# Side-chain edits in a minibinder against Clostridium senegalense shikimate kinase

Target, shikimate kinase: MKNVILIGMSLSGKSTLGFRLAERIGYKFLDTDKIISKNEKMTVKDIFKIKGEEYFRNLESDFIDKIPEDQSLLISTGGGMPIYNNNLYKLKKKGKVVFLNVPMELLLLRAKHIKDRPLLKGNYKEKMQELYNQRESIYNKADIIVDLEENIDENLNKLINKLRLG

Starting binder: DRRRRRRRRRDELRMYEEAMELLRDIMLFLKREIRKSDGDDPEEKEKLIDEIDKDFEEETEELEKAMEKINQ

This is the structural model for those sequences.
Amino acid sequence: MKNVILIGMSLSGKSTLGFRLAERIGYKFLDTDKIISKNEKMTVKDIFKIKGEEYFRNLESDFIDKIPEDQSLLISTGGGMPIYNNNLYKLKKKGKVVFLNVPMELLLLRAKHIKDRPLLKGNYKEKMQELYNQRESIYNKADIIVDLEENIDENLNKLINKLRLG
Amino acid sequence: DRRRRRRRRRDELRMYEEAMELLRDIMLFLKREIRKSDGDDPEEKEKLIDEIDKDFEEETEELEKAMEKINQ
Repeated sequence: MKNVILIGMSLSGKSTLGFRLAERIGYKFLDTDKIISKNEKMTVKDIFKIKGEEYFRNLESDFIDKIPEDQSLLISTGGGMPIYNNNLYKLKKKGKVVFLNVPMELLLLRAKHIKDRPLLKGNYKEKMQELYNQRESIYNKADIIVDLEENIDENLNKLINKLRLG
Repeated sequence: DRRRRRRRRRDELRMYEEAMELLRDIMLFLKREIRKSDGDDPEEKEKLIDEIDKDFEEETEELEKAMEKINQ
């Protein structure tokens, strides 16, 4: 059956919601960052620190090239994976790309426990909004856009319904 | 029951992982904005980038410690 590939901002719940969706529809769940980290025998943080961003973006592109088509895979991607190296269009060839569109208000609420960190302190709302603004046009090119809310069970039902219709 | 506790722990760990991903995305975004600036001195840019890298290391280390406690 056709693969399902989840894209969206950090804190959109791609991994949590993706794992539960895979259980519900009988798909095998894959988390791209965890697989890349396992293959490199390094955390993603250390890959960026030791090897650099360009190296990691190439690993993402290589991962996408190796995705087998029509294998009933539910793939959770990192927030940047569709953004670089023309990867959105490569992902579309590998399966149905679903953008988890979480309202900024909810993303900001989820970020509340880290909002006082130096990187976010002072104006985390503006920083998160600017990041989204740079990525929005790519995310919106997904095959399916699902507007998510707070309740995970309602979100799962929305996803299942959208996948049946798409 | 035991299955519900394992699922909650797994969900909590995933939320920490997503928080670390957000911090990384913000770190990378800020570094790009600094590198794009045409009017700034290369040495000053490098100092700003080093400060961002330091903040990211410290902030993610705290999250990693919290994740280790959950796995204990």

All structures and binding effects described here were predicted by computation, and none was measured.

## Step 1: E17Q and A19L

Introducing E17Q and A19L left the binder's predicted affinity about unchanged. On its first helix, Gln17 gave up the glutamate's salt bridge to target Lys34, while Leu19 kept the alanine's contact with target Ile114 and added Leu11. The effects may have offset each other. The starting design remained the template.

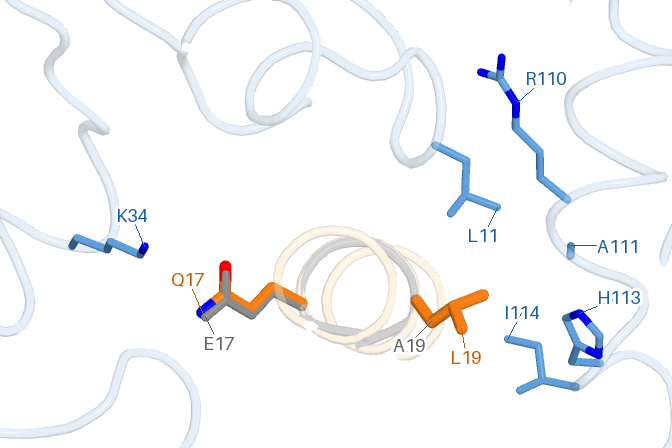
E17Q and A19L near target Leu11, Lys34 and Ile114, with old side chains gray, new ones orange and target residues blue. Here and below, any dashes link polar atoms that lie close in one sampled model; the text goes by what most predictions agree on, which may be fewer bonds.

## Step 2: R7D

As a result of R7D, predicted affinity was essentially neither gained nor lost. Binder Arg7 had rested against the like-charged target Arg20. Aspartate removed that repulsion but was apparently too short to form a salt bridge. The edit was dropped.

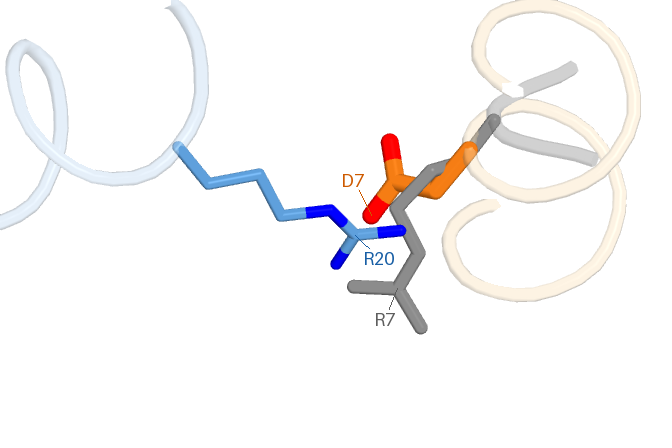
R7D beside target Arg20.

## Step 3: I26S and L28W

The pair I26S and L28W weakened predicted affinity and was discarded. Binder Ile26 had packed against target Leu120 and Lys127, contacts that the small, polar serine lost. Trp28 met the same target residues as leucine, Phe48 and Glu53, so its bulk brought no new partner. Either edit could have been responsible.

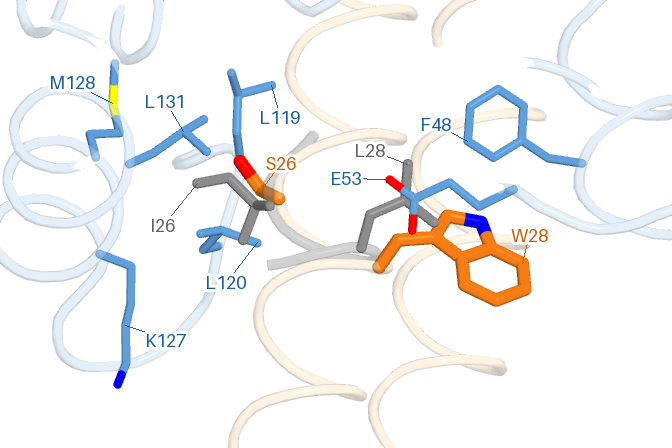
I26S and L28W with target Phe48, Glu53, Leu120 and Lys127.

## Step 4: L22F

Following L22F, the binder was predicted to bind more tightly. Leu22, midway along the first helix, had touched target Ser10, Leu11 and Met128. Phenylalanine left Ser10, kept the other two and reached Ala111, Ile114 and Leu120, probably filling this hydrophobic pocket more completely. The variant became the template.

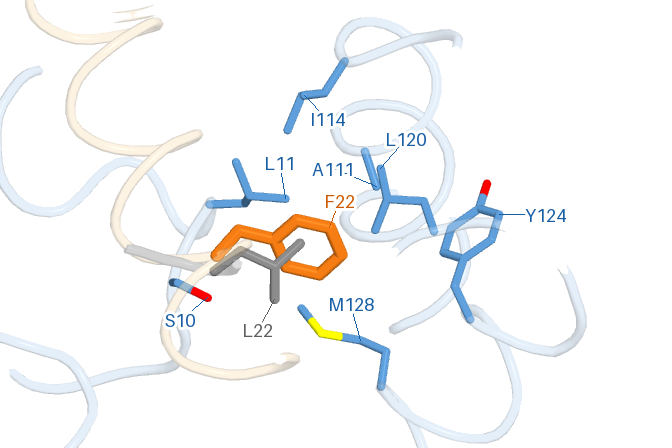
L22F among target Leu11, Ala111, Ile114, Leu120 and Met128.

## Step 5: E59L

Introducing E59L decreased predicted affinity, and the template was retained. On the binder's second helix, Glu59 had lain along target Arg117, Pro118 and Leu119, hydrogen-bonding to the Leu119 backbone. Leucine cannot make that bond and kept only Arg117. Binder Leu23 and Phe56 also lost Leu119, suggesting that the glutamate anchored this segment.

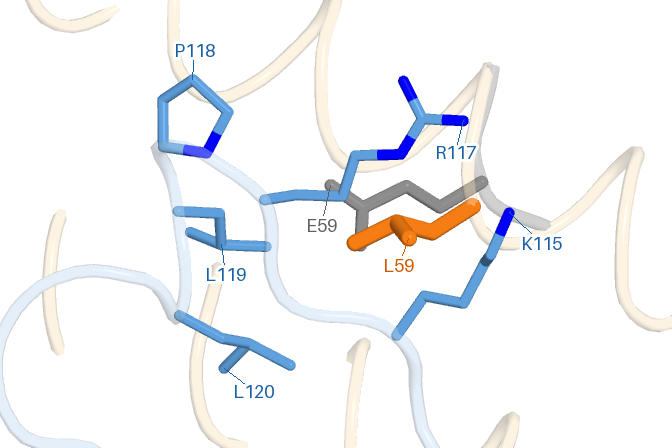
E59L beside target Arg117, Pro118 and Leu119.

## Step 6: R10Q and E62M

With R10Q and E62M, little predicted affinity was gained or lost. Binder Gln10 lost the arginine's packing on target Phe19, and Met62 lost the glutamate's salt bridge to target Arg117. Neither contact seemed essential, although a new bridge from binder Arg7 to target Glu23 may have compensated. Neither edit was kept.

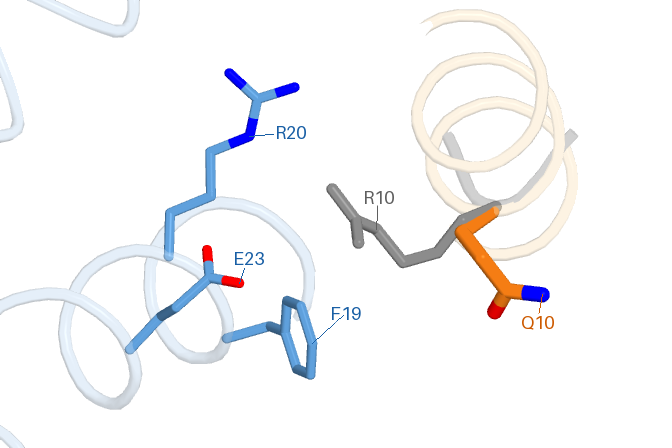
R10Q near target Phe19, Arg20 and Glu23.

## Step 7: R14F and A19D

Together, R14F and A19D improved predicted affinity, and both entered the template. Binder Phe14 gave up the arginine's hydrogen bond to target Ser15 but still packed against Ser15, Thr16 and Phe19, a surface plausibly suited to an aromatic ring. Binder Asp19 retained target Ile114 and added a hydrogen bond to His113. Their contributions could not be separated.

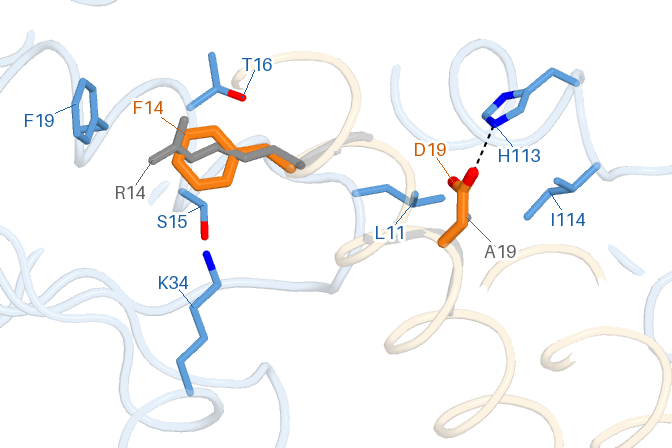
R14F and A19D with target Ser15, Thr16, Phe19, His113 and Ile114.

## Step 8: F22V and E62R

Following F22V and E62R, the binder was expected to bind less tightly, so the template stood. The smaller Val22 no longer reached target Ala111 or Leu120. Binder Arg62 lost the salt bridge to target Arg117, and binder Glu59 took it up while losing its backbone hydrogen bond. Steps 4 and 6 pointed toward the underfilled pocket, though the charge reversal may have contributed.

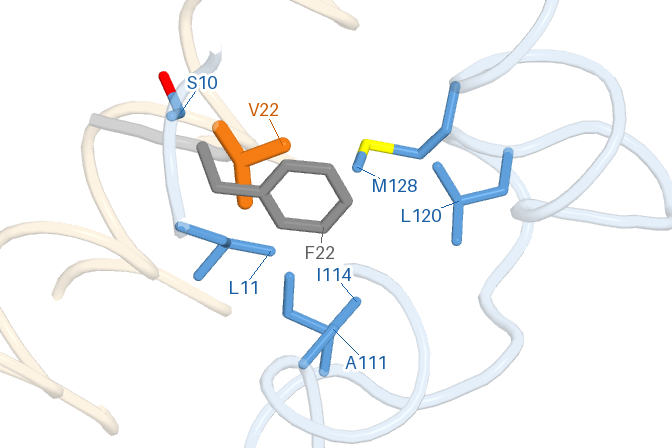
F22V among target Leu11, Ala111, Ile114, Leu120 and Met128.

## Step 9: E17V

Introducing E17V left predicted affinity much as it was. Binder Glu17 had formed a salt bridge with target Lys34 while lying near the like-charged Asp31. Valine removed both attraction and repulsion, which may have cancelled. It was not carried forward.

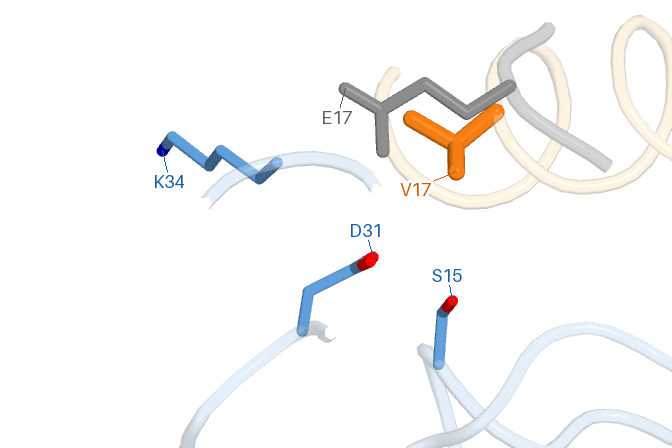
E17V near target Ser15, Asp31 and Lys34.

## Step 10: M15S and D25L

As a result of M15S and D25L, a large amount of predicted affinity was lost, and both were discarded. The variant could not be placed reliably on the target, leaving its contacts unknown. Binder Met15 had only grazed target His113, whereas Asp25 had hydrogen-bonded to target Ser10 and formed a salt bridge with Arg135. Leucine can do neither, making D25L the likelier cause, though it was not tested alone.

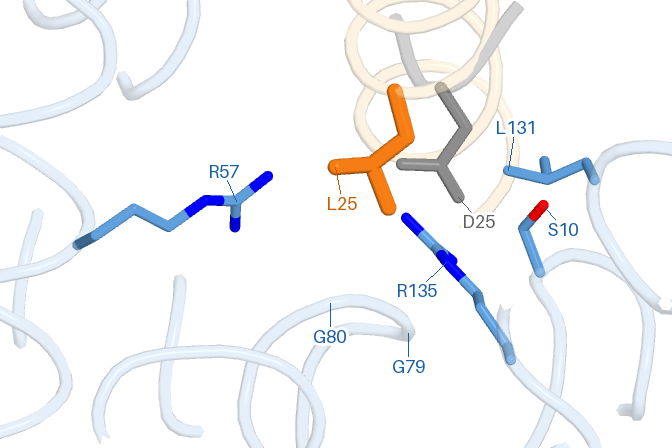
D25L, laid onto the template's pose, near target Ser10, Leu131 and Arg135.

## Step 11: D19N and E21L

The combination of D19N and E21L weakened predicted affinity and was set aside. Binder Asn19 lost target Ile114 and moved its hydrogen bond from His113 to the Arg110 backbone. Binder Leu21 lost the glutamate's packing on target Ser10 and Gly78 and its hydrogen bond to the Gly79 backbone. A nonpolar side chain probably suited these polar loops poorly, but either edit may have mattered.

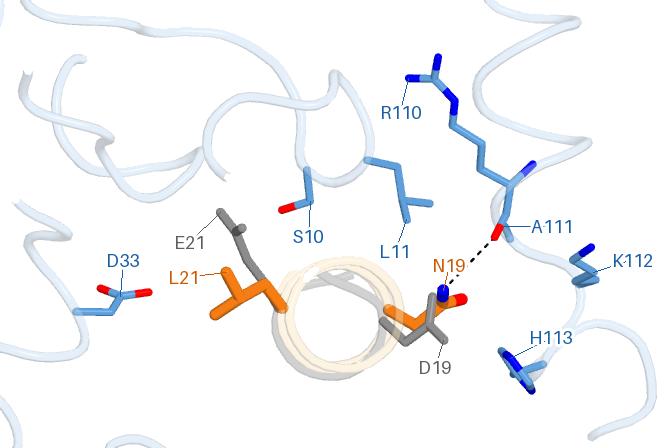
D19N and E21L with target Ser10, Asp33, Arg110 and His113.

## Step 12: I26M and R32K

Following I26M and R32K, the binder was predicted to bind about as tightly as the template, which was kept. Binder Met26 preserved packing on target Leu120 and Lys127 and added Met128. Binder Lys32 reproduced the arginine's salt bridge to target Glu53 and hydrogen bond to Tyr84. Both edits conserved the local chemistry.

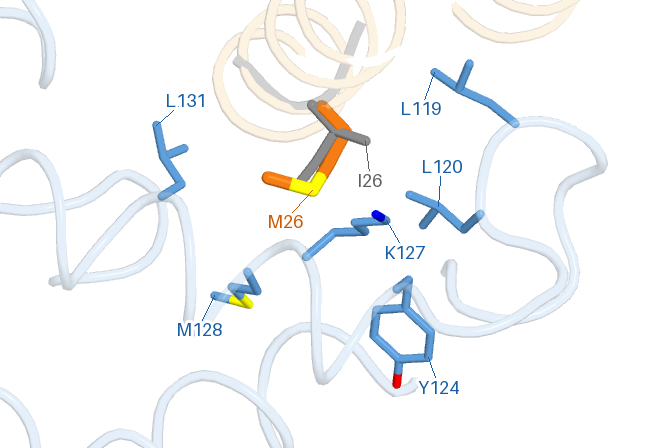
I26M near target Leu120, Lys127 and Met128.

## Step 13: E17D and F56Y

Introducing E17D and F56Y made little difference to predicted affinity. Binder Asp17, like glutamate, paired with target Lys34 and sat near Asp31. On the second helix, Tyr56 kept the phenylalanine's contact with target Leu119 but lost Lys45. The template was unchanged.

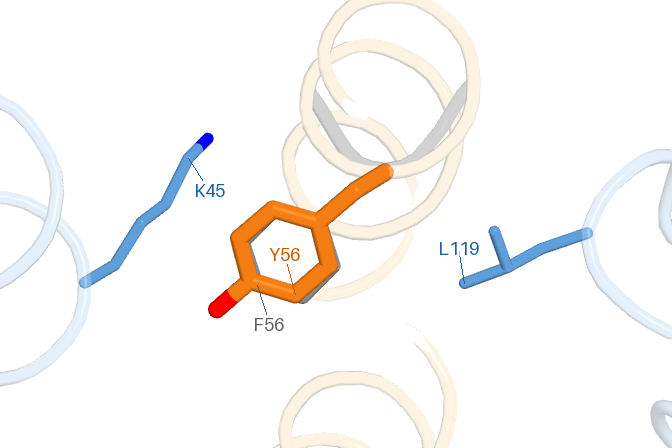
F56Y beside target Lys45 and Leu119.

## Step 14: K36V

With K36V, predicted affinity was neither appreciably gained nor lost. Binder Lys36, late in the first helix, had only brushed target Gln134, and valine made no lasting contact. The position appeared peripheral, and lysine was retained.

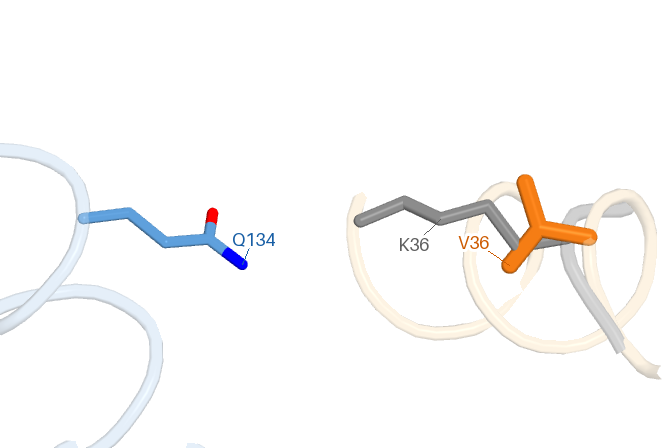
K36V near target Gln134.

## Step 15: F56Y

On its own, F56Y left predicted affinity roughly as it was and was not adopted. Binder Tyr56 again held target Leu119 and lost Lys45. Its hydroxyl found no hydrogen-bond partner on the target.

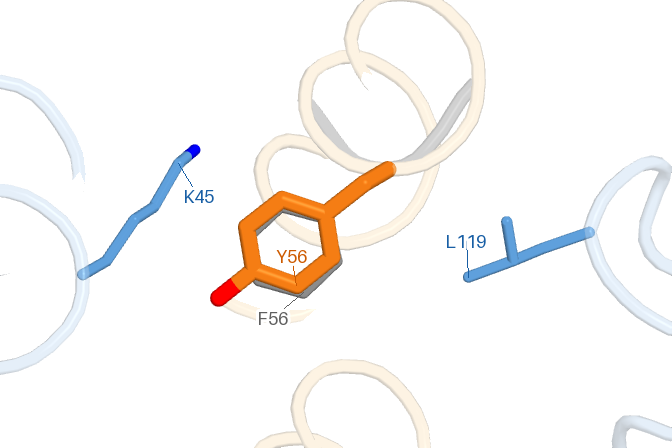
F56Y with target Lys45 and Leu119.

## Step 16: D11N and E61R

Following D11N and E61R, the binder was expected to bind about as tightly as before. Binder Asn11 lost the aspartate's salt bridge to target Arg20, apparently a dispensable one. Binder position 61 only skimmed target Lys45 with either charge. Both edits were dropped.

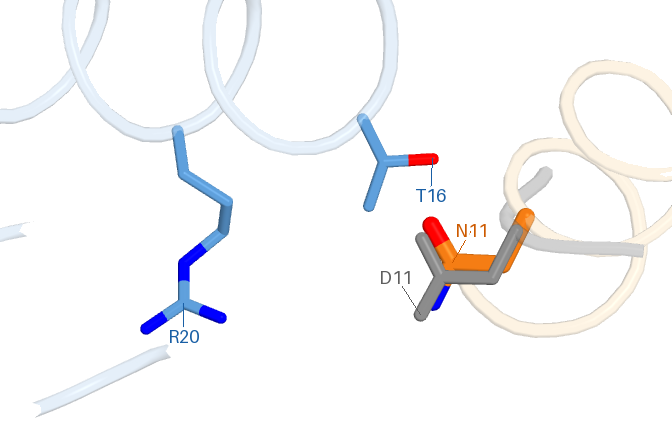
D11N near target Thr16 and Arg20.

## Step 17: L28V and E57V

Introducing L28V and E57V increased predicted affinity, giving a new template. Binder Val28 kept target Glu53 but left Phe48, which binder Met27 now contacted, and binder Arg24 gained target Phe56. Binder Val57 traded salt bridges with target Lys45 and Lys49 for packing, presumably against their aliphatic stems. The smaller side chains may have let the helices settle closer, but neither edit was isolated.

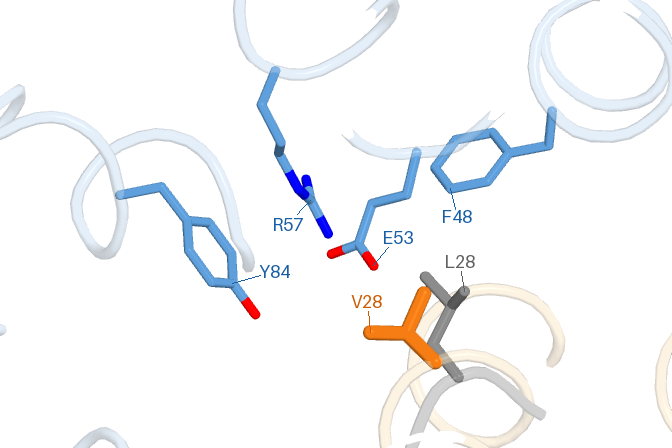
L28V near target Phe48 and Glu53.

## Step 18: F56Y

As a result of F56Y in this template, no clear predicted affinity was gained or lost. Binder Tyr56 now kept both target Lys45 and Leu119, so either aromatic ring seemed adequate. Phenylalanine was retained.

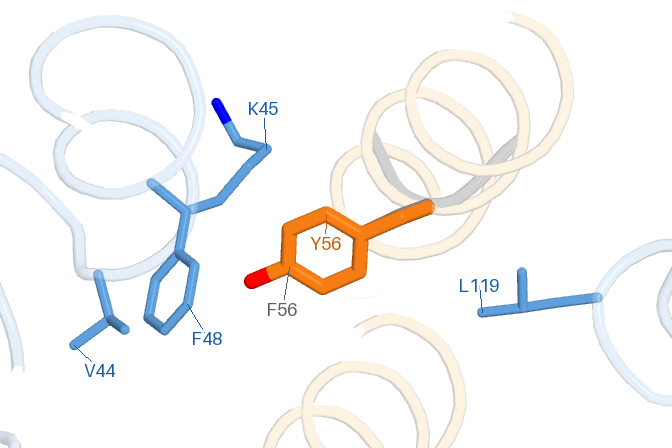
F56Y near target Val44, Lys45, Phe48 and Leu119.

## Step 19: M20Q

The M20Q edit left predicted affinity essentially as it was and was not kept. Neither methionine nor glutamine at binder position 20 made a persistent target contact, which probably explained the indifference.

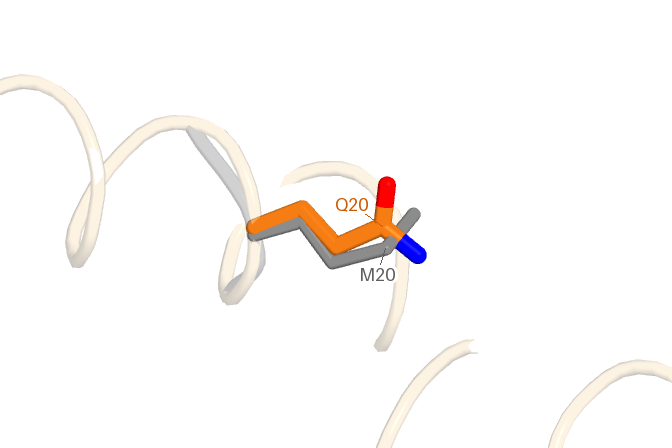
M20Q, with no target residue close enough to be drawn.

## Final design and target preferences

The best design, from step 17, carried R14F, A19D, L22F, L28V and E57V. It was predicted to bind far better than the starting design, with a confidently modelled interface.

Final binder: DRRRRRRRRRDELFMYEEDMEFLRDIMVFLKREIRKSDGDDPEEKEKLIDEIDKDFVEETEELEKAMEKINQ

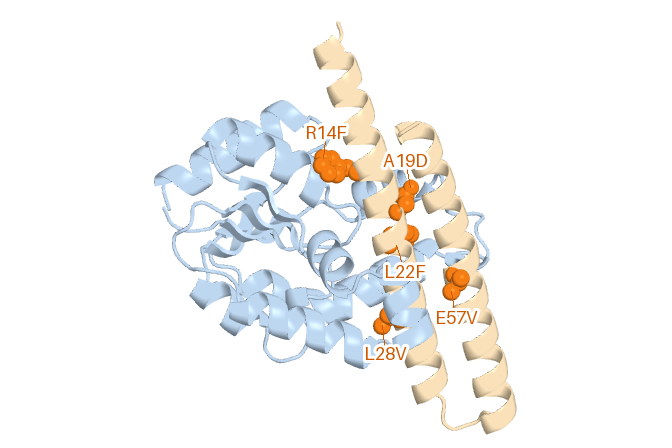
The final complex, with the target pale blue, the binder pale orange and side chains that differ from the start as orange spheres.

The predictions favored a large hydrophobic side chain at binder position 22, where phenylalanine filled the pocket lined by target Leu11, Ala111, Ile114, Leu120 and Met128. They also favored keeping acidic anchors: Glu59 at the target's Leu119 backbone and, on evidence from paired edits, Asp25 at target Ser10 and Arg135 and Glu21 at target Gly79. Binder Phe14 with Asp19, and Val28 with Val57, were favored as pairs.

Binder position 26 accepted isoleucine or methionine against target Leu120, position 32 either arginine or lysine against target Glu53, and position 56 either phenylalanine or tyrosine against target Leu119. Edits at binder positions 7, 10, 11, 17, 20, 36 and 61 made little predicted difference.

The predictions argued against leucine in place of the acidic anchors and, less certainly, against shrinking binder position 22 or 26, enlarging position 28, or reversing the charge at position 62.